The binder covers a mostly helical patch of SdhE, an FAD assembly factor from Alphaproteobacteria. The patch combines aromatic side chains, a short loop and several charged residues.

Target sequence: MYIINNIGFFMKNEFQNKLIYRSWHRGTKELDLILGNFIENNISSMKEEEIKLYEELLASEDPEIYNWIVKLENSPNKSLDILIKKIRSYLQSNNIDVLN

Starting antibody Fv: VH: QVQLVQSGAEVKKPGASVKVSCKASGYTLTRDFFQWVRQAPGQGLEWMGEIFTGRGITEYTENFKDRVTMTRDTSTSTVYMELSSLRSEDTAVYYCARLSKKSGVPSYYDVWGQGTLVTVSS VL: DIQMTQSPSSLSASVGDRVTITCGASENIYNRLNWYQQKPGKAPKLLIYGASNLADGVPSRFSGSGSGTDFTLTISSLQPEDFATYYCQNNKGEHHTFGQGTKVEIK

Co-folded model of the target and the binder:
């Protein structure tokens, strides 16, 4: 019987959808483009620990996230800094211009 | 210019469902957030929830999550709100609105539908 | 959800008066506060976005100020067409809560 597997699969899809929703639903167009594009194209290849770090990133206030990613300020957490650098690299590699 | 045109007024009995449409003219739905806001007679604005049209993802307030379903049809540029198990206190004007964003400033509702009166009476 | 509290619930004023409406948020919403005007039988209309930015086509007698938890909408010289109900709206959270409204009546 695949009921347990189907329940687990269903809950994982809902969880991923919520992360994508939260990423596109920021307070500014810039953060939408940064976080929404990143997660939409990277969530399928992210490991569980990266996804948990991404959740932590989304729980931060929008001005802080913007400062870390766009203004290149360090976050207070080394693990978060690694994720932020991955996001910056994605933006550069895909020519996502959030300043203009 | 973008306009939101809603379906016409409805009269319903308690226990029924109503489905209100909101058609966006002048563009194709891609990654937009549409809000549903209701206003009972003589009352203020009550935010019910929203739909992200890119993936059909919804967010509802606690008061409505068990009775409301929001959907979209990107081919017709239309969003829908369905409210089930209607009660007399659901009598209200139901508005759709689009969330808009400008660079460097917070978002706002830039376009509103004209409203749809739903009357629930025995 | 973030609670939005408007004051007063209603007021009466004369043409030419300065009118001030306040809106308090239950937590810091930065500048993520919008103001809407609604006339009887009409959909709401955006006046102010991001606490202080005047929307296109809105007369300059309207202004918004504040940040954090305390916000103000000001009409510097009330006109007959400003008879309406005014709503503040939180736009920081996923749930975009409205204040209860302030009805402005012309004496």
């Amino acid at each position: 019987m695949y009921i347990i597997n189907n329940i687990g699969f269903f809950m994982k899809n809902e969880f991923q959808n919520k992360l994508i929703y939260r990423s596109w639903h920021r307070g500014t167009k810039e953060l939408d483009l940064i976080l929404g594009n990143f997660i939409e194209n990277n969530i399928s290849s992210m490991k569980e620990e990266e996804i948990k770090l991404y959740e932590e990133l989304l729980a931060s206030e929008d001005p802080e996230i913007y400062n870390w990613i766009v203004k290149l300020e360090n976050s207070p957490n080394k693990s978060l800094d690694i994720l932020i650098k991955k996001i910056r690299s994605y933006l550069q590699s895909n020519n996502i211009d959030v300043l203009n | 210019q973008v306009q939101l045109v809603q379906s016409g007024a409805e009269v319903k009995k308690p226990g029924a469902s109503v489905k209100v449409s909101c058609k966006a003219s002048g563009y194709t739905l891609t990654r937009d957030f549409f809000q549903w806001v209701r206003q009972a007679p003589g009352q203020g604005l009550e935010w019910m929830g929203e739909i992200f049209t890119g993936r059909g993802i919804t967010e509802y307030t606690e008061n409505f999550k068990d009775r409301v379903t929001m959907t979209r049809d990107t081919s017709t540029s239309t969003v829908y709100m369905e409210l089930s198990s209607l009660r007399s206190e659901d009598t209200a004007v139901y508005y759709c609105a689009r969330l808009s964003k400008k660079s460097g400033v917070p978002s706002y509702y830039d376009v509103w539908g004209q409203g749809t009166l739903v009357t629930v009476s025995s | 959800d973030i609670q939005m509290t408007q004051s007063p619930s209603s007021l009466s004023a004369s043409v030419g008066d300065r009118v001030t409406i306040t809106c308090g948020a239950s937590e810091n919403i930065y500048n993520r506060l919008n103001w809407y005007q609604q006339k009887p039988g009409k959909a709401p209309k955006l006046l102010i976005y991001g606490a202080s930015n005047l929307a296109d086509g809105v007369p300059s007698r309207f202004s918004g100020s504040g940040s954090g938890t305390d916000f103000t909408l000001t009409i510097s010289s009330l006109q007959p067409e400003d008879f309406a109900t005014y709503y503040c709206q939180n736009n920081k959270g996923e749930h975009h809560t409205f204040g209860q409204g302030t009805k402005v009546e012309i004496k």

Binder residues are marked heavy or light, and all others belong to the target. Numbering runs sequentially along each chain, without an antibody numbering scheme. Every structure and every effect on binding comes from computation, not experiment. Each variant is built from and compared with the incumbent, the best design so far.

## Variant 1

Problem: How does heavy R55E + light G93P, in CDR-H2 and CDR-L3, compare with the start?

Solution: It is predicted to bind more weakly. Heavy R55 originally rests against target I20 and forms a salt bridge with E40, while light G93 has no steady partner. Glutamate might repel E40, but the variant has no reliable pose to check.

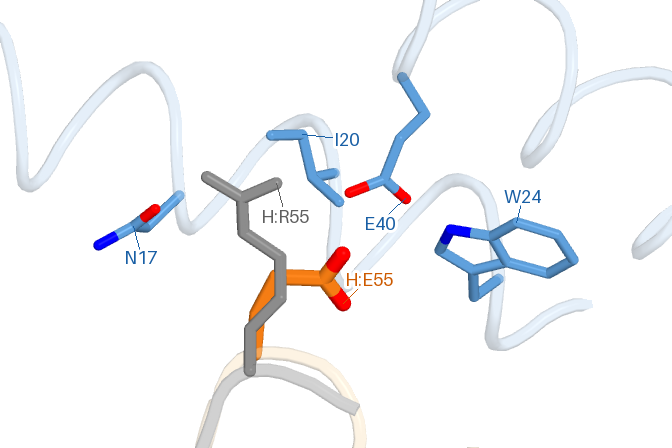
Heavy R55E overlaid on the earlier pose near target I20 and E40, with the old side chain gray, the new one orange and target residues blue. Throughout, dashed lines are the polar contacts of just the one model drawn; the text counts only contacts that most of the models share.

## Variant 2

Problem: What follows from heavy F33W + G104L, in CDR-H1 and CDR-H3?

Solution: The modelled interface deteriorates. In the incumbent, heavy F33 nestles against target Y21, W24 and H25, and the heavy G104 backbone hydrogen-bonds to E30. Either larger residue could crowd its site, though the new contacts are uncertain.

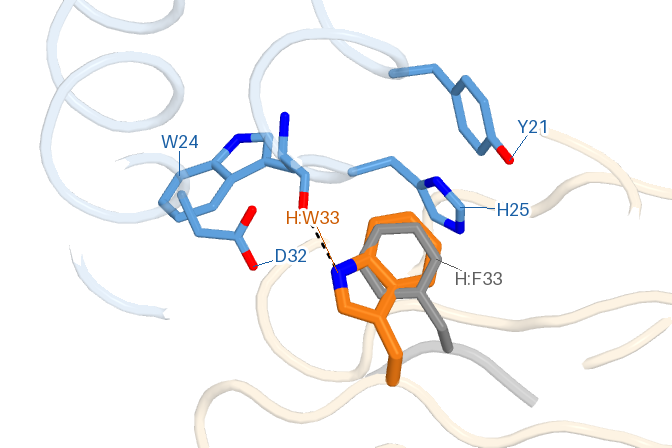
Heavy F33W with target Y21, W24 and H25.

## Variant 3

Problem: How do the tyrosines of heavy I57Y + light K92Y, in CDR-H2 and CDR-L3, fare?

Solution: The variant ranks lower. Heavy I57 lies against target N17 and Y21, and light K92 pairs with E61. Tyrosine cannot keep that charge pair, but neither ring can be placed confidently.

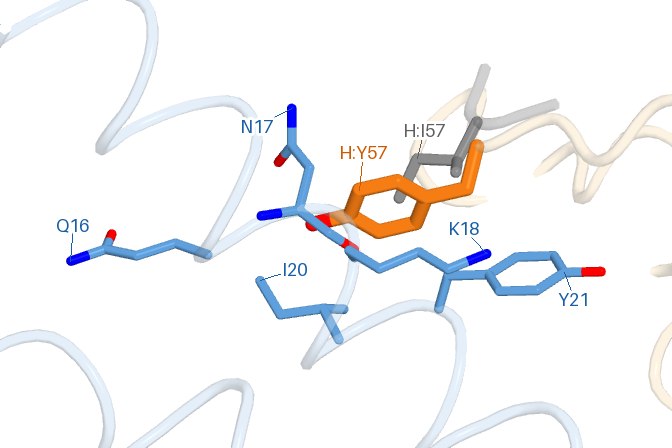
Heavy I57Y overlaid on the earlier pose near target N17, I20 and Y21.

## Variant 4

Problem: What is the effect of heavy G104D + light Y30V, in CDR-H3 and CDR-L1?

Solution: The pair is expected to reduce affinity. Aspartate brings negative charge where heavy G104 bonds to target E30, and valine removes the light Y30 ring that touches E61. With no dependable pose, both explanations remain guesses.

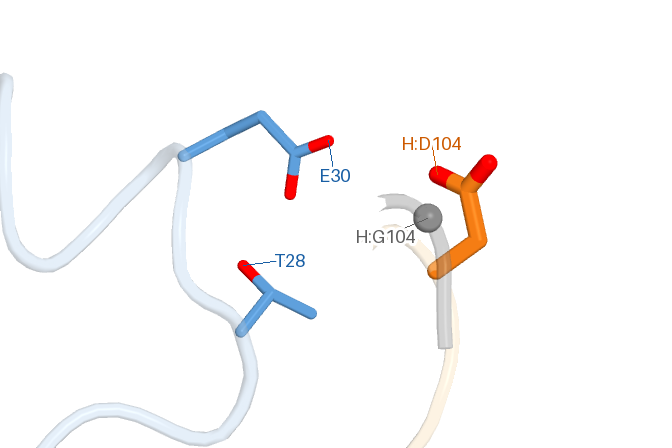
Heavy G104D with target T28 and E30.

## Variant 5

Problem: Where does heavy S107Q + light Y30F, in the same loops, rank?

Solution: It ranks lower. Heavy S107 only grazes target G27, and glutamine needs more room. Phenylalanine removes the light Y30 hydroxyl near E61. The variant's placement is too uncertain to tell which matters.

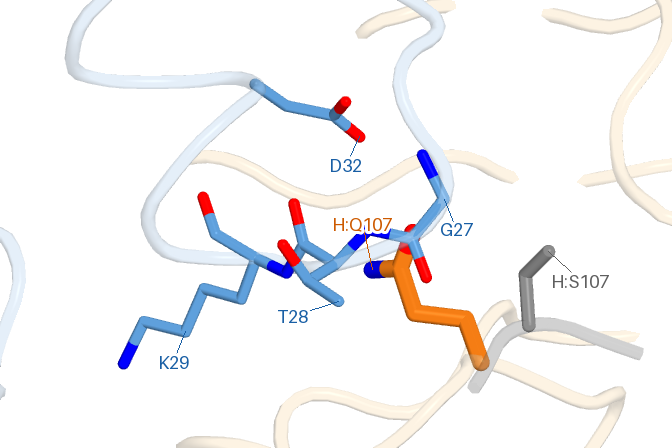
Heavy S107Q with target G27, T28, K29 and D32.

## Variant 6

Problem: What happens with heavy E50L + R55H, both in CDR-H2?

Solution: Predicted binding is about unchanged, so the incumbent stays. Heavy L50 still touches target Y21 but lacks glutamate's hydrogen bonds to Y21 and H25. Heavy H55 gives up I20 and replaces the E40 salt bridge with a hydrogen bond, suggesting that full charges are not essential at these positions.

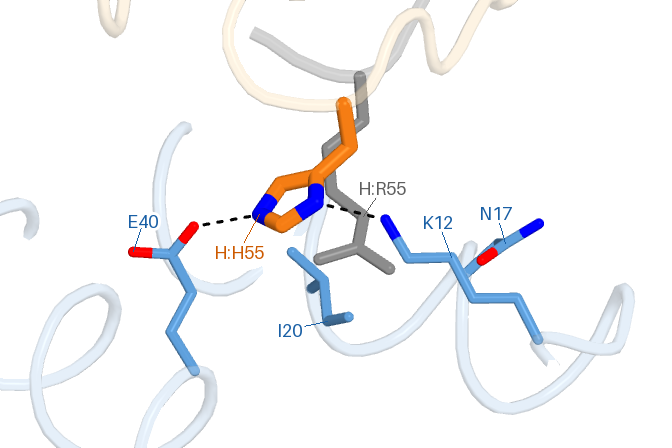
Heavy R55H with target I20 and E40.

## Variant 7

Problem: And heavy E50Y + R55N, at the same positions?

Solution: This is expected to be a weaker binder, and its pose is unresolved. Tyrosine may be too bulky beside target Y21 and H25, or asparagine too short to reach E40.

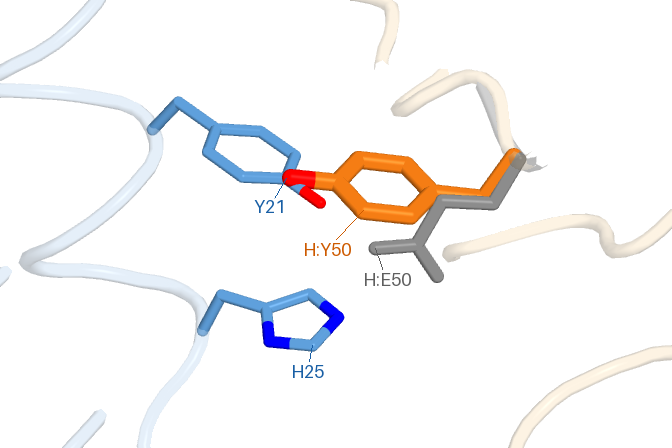
Heavy E50Y overlaid on the earlier pose near target Y21 and H25.

## Variant 8

Problem: How does heavy G54N + light R32Y, in CDR-H2 and CDR-L1, perform?

Solution: The modelled interface improves, and both changes carry forward. Light Y32 exchanges arginine's salt bridge with target D62 for a hydrogen bond and also leans on G27. Heavy N54 brushes E40, where glycine has no steady contact. Either addition could account for the gain.

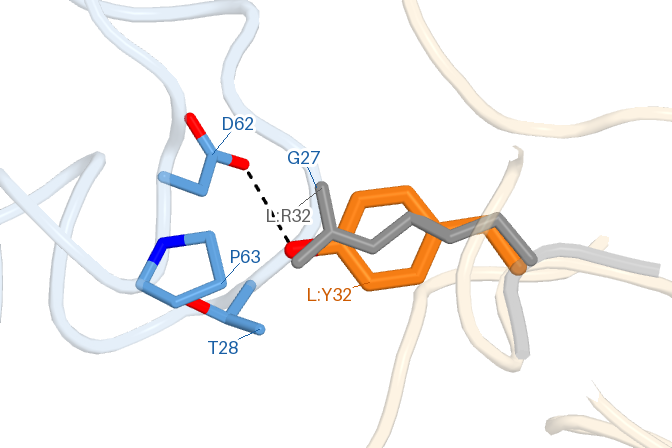
Light R32Y with target G27, T28 and D62.

## Variant 9

Problem: What comes of heavy F52L + light E94D, in CDR-H2 and CDR-L3?

Solution: The pair is expected to enhance affinity greatly and joins the incumbent. Heavy F52 lies against target W24, whereas leucine only skims I20 and W24. Light E94, by now touching Y21 and paired with R22, becomes an aspartate that pairs with K18, touches R22 and hydrogen-bonds through its backbone to Y21.

Elsewhere, light Y30 gains a hydrogen bond to E61, light Y32 reaches T28 and heavy I57 reaches I20, while heavy E50 loses close packing with Y21 and H25. The smaller side chains may let the whole interface settle differently.

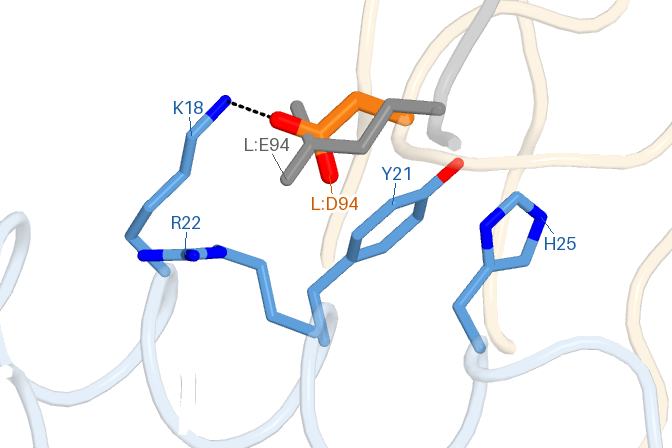
Light E94D with target K18, Y21 and R22.

## Variant 10

Problem: How does heavy R31N + light Y32R, in CDR-H1 and CDR-L1, compare?

Solution: It is predicted to bind much more weakly. The incumbent's heavy R31 rests on target W24, and light Y32 meets G27, T28 and D62. Asparagine lacks arginine's reach and charge, but no trustworthy pose emerges to settle the cause.

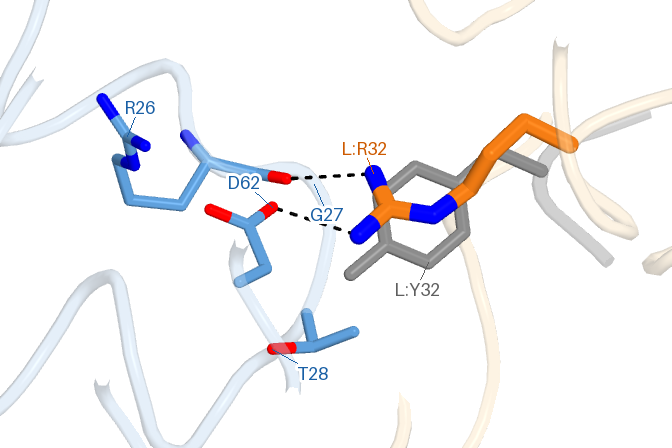
Light Y32R with target R26, G27, T28 and D62.

## Variant 11

Problem: What does heavy S107H + light K92Y, in the CDR3 loops, do?

Solution: It ranks far lower. Heavy H107 keeps serine's backbone bond to target G27, spreads along G27 to K29, and hydrogen-bonds to D32 and the R26 backbone. Light Y92 touches D62 but turns the E61 salt bridge into a hydrogen bond. Light G93 loses its bond to H25, and light D94 its contact with R22. These light-chain losses may outweigh the added contacts.

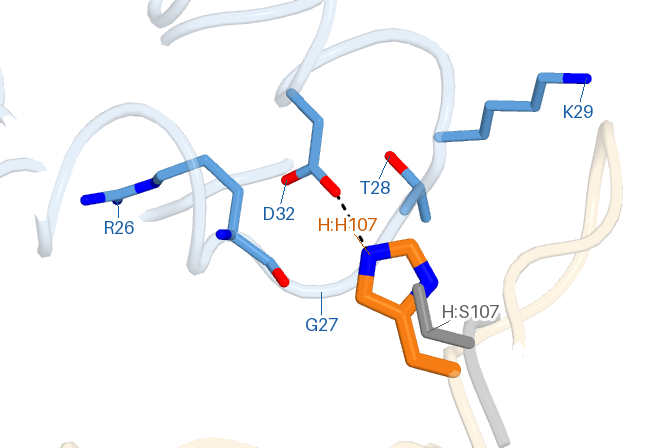
Heavy S107H with target R26, G27, T28, K29 and D32.

## Variant 12

Problem: What is the result of heavy F33H + light N53R, in CDR-H1 and CDR-L2?

Solution: The modelled interface deteriorates sharply. Heavy H33 keeps target W24 and hydrogen-bonds to H25, but loses phenylalanine's contact with Y21. Heavy E50 and I57 also lose interactions with Y21, while heavy L52 moves against it. Light position 53 has no steady partner before or after. This reshuffling does not clearly explain so large a drop.

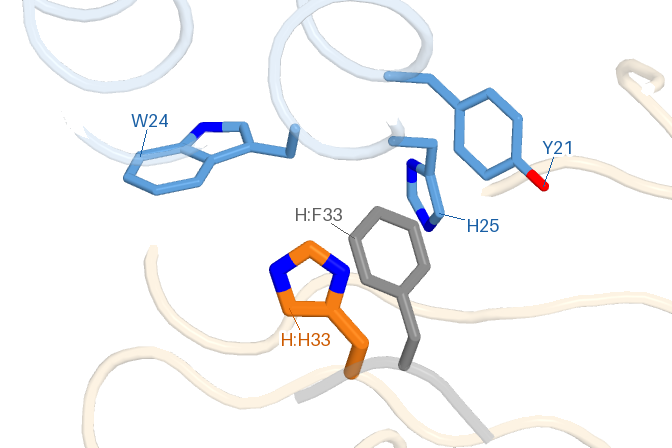
Heavy F33H with target Y21, W24 and H25.

## Variant 13

Problem: How does heavy P106G + light K92N, in the CDR3 loops, turn out?

Solution: It is expected to be a much weaker binder. Light N92 forfeits lysine's salt bridge with target E61. Heavy P106 grazes G27 and T28, glycine only G27, and heavy S107 loses its backbone-to-backbone bond with G27. Despite small gains elsewhere, a looser loop or the missing charge could be responsible.

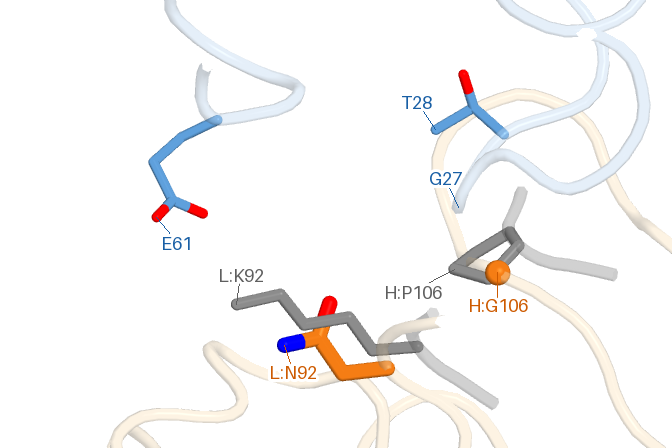
Heavy P106G + light K92N with target G27, T28 and E61.

## Variant 14

Problem: What about heavy F33H + light Y32R, in CDR-H1 and CDR-L1?

Solution: It is predicted to bind more tightly and becomes the incumbent. Light R32 gives up tyrosine's contact with target T28 but restores the D62 salt bridge, lies along R26 and G27, and hydrogen-bonds to the H25 and R26 backbone. Heavy H33 retains only W24, while heavy E50 and L52 close against Y21. Heavy R31 takes over the E40 salt bridge from heavy R55.

Both changes also appear in variants that rank far lower, so their effects seem to depend on what accompanies them.

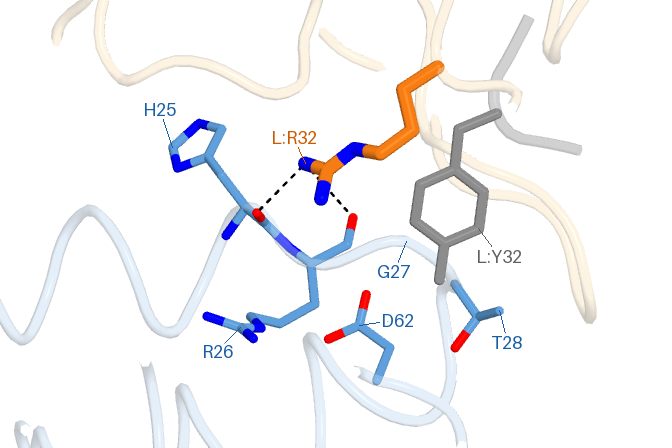
Light Y32R with target H25, R26, G27 and D62.

## Variant 15

Problem: What follows from heavy P106L + light N91L, in the CDR3 loops?

Solution: The pair is expected to reduce affinity greatly. Heavy L106 touches target G27 more fully than proline does, and light position 91 has no steady partner either way. The contacts do not explain the loss, although altered loop shapes might.

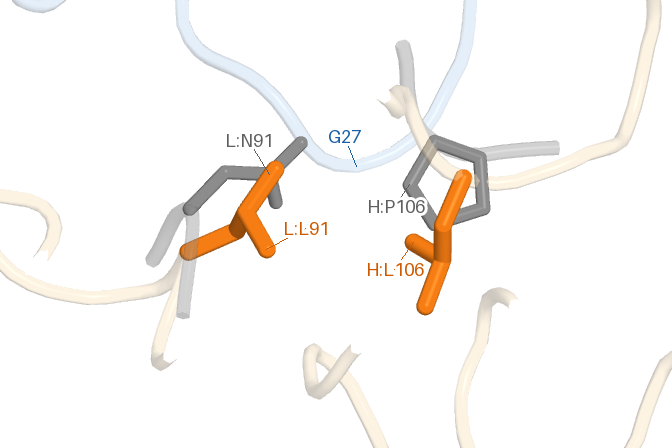
Heavy P106L + light N91L with target G27.

## What the target favors

Variant 14 is the best design overall, with a confidently modelled interface and much tighter predicted binding than the start. It carries heavy F33H + F52L + G54N and light E94D, with light R32 restored.

Final sequence: VH: QVQLVQSGAEVKKPGASVKVSCKASGYTLTRDHFQWVRQAPGQGLEWMGEILTNRGITEYTENFKDRVTMTRDTSTSTVYMELSSLRSEDTAVYYCARLSKKSGVPSYYDVWGQGTLVTVSS VL: DIQMTQSPSSLSASVGDRVTITCGASENIYNRLNWYQQKPGKAPKLLIYGASNLADGVPSRFSGSGSGTDFTLTISSLQPEDFATYYCQNNKGDHHTFGQGTKVEIK

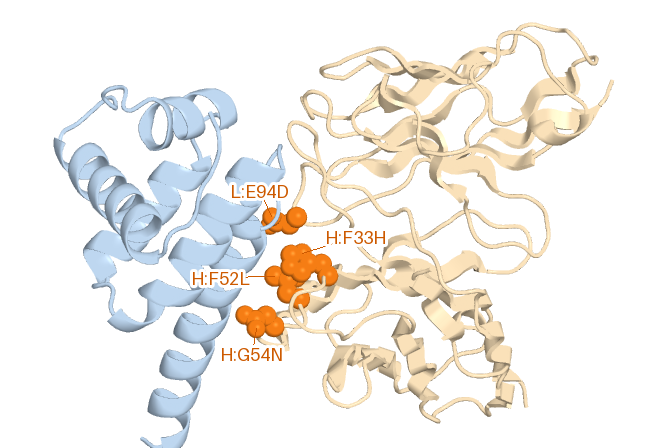
The final complex, with the target pale blue, the binder pale orange and side chains that differ from the start as orange spheres.

The predictions favor moderately sized side chains around target I20, Y21 and W24, supplied by heavy H33, L52 and I57, with heavy E50 hydrogen-bonding to H25. Around these, they favor complementary charge: heavy R31 with E40, heavy K101 with D32, light R32 with D62, and heavy E59 and light D94 with the basic K18 and R22 patch. Hydrogen-bond donors serve the acidic sites too: heavy N54 at E40, heavy S103 and the heavy G104 backbone at E30, and light Y30 at E61.

The predictions discourage bulkier aromatics at heavy 33, 50 and 57, and replacing heavy R31, G104, P106 or S107, or light Y30 or K92. Every change is tried in a pair, however, so these preferences are inferences about combinations, and extra contacts alone do not ensure tighter predicted binding.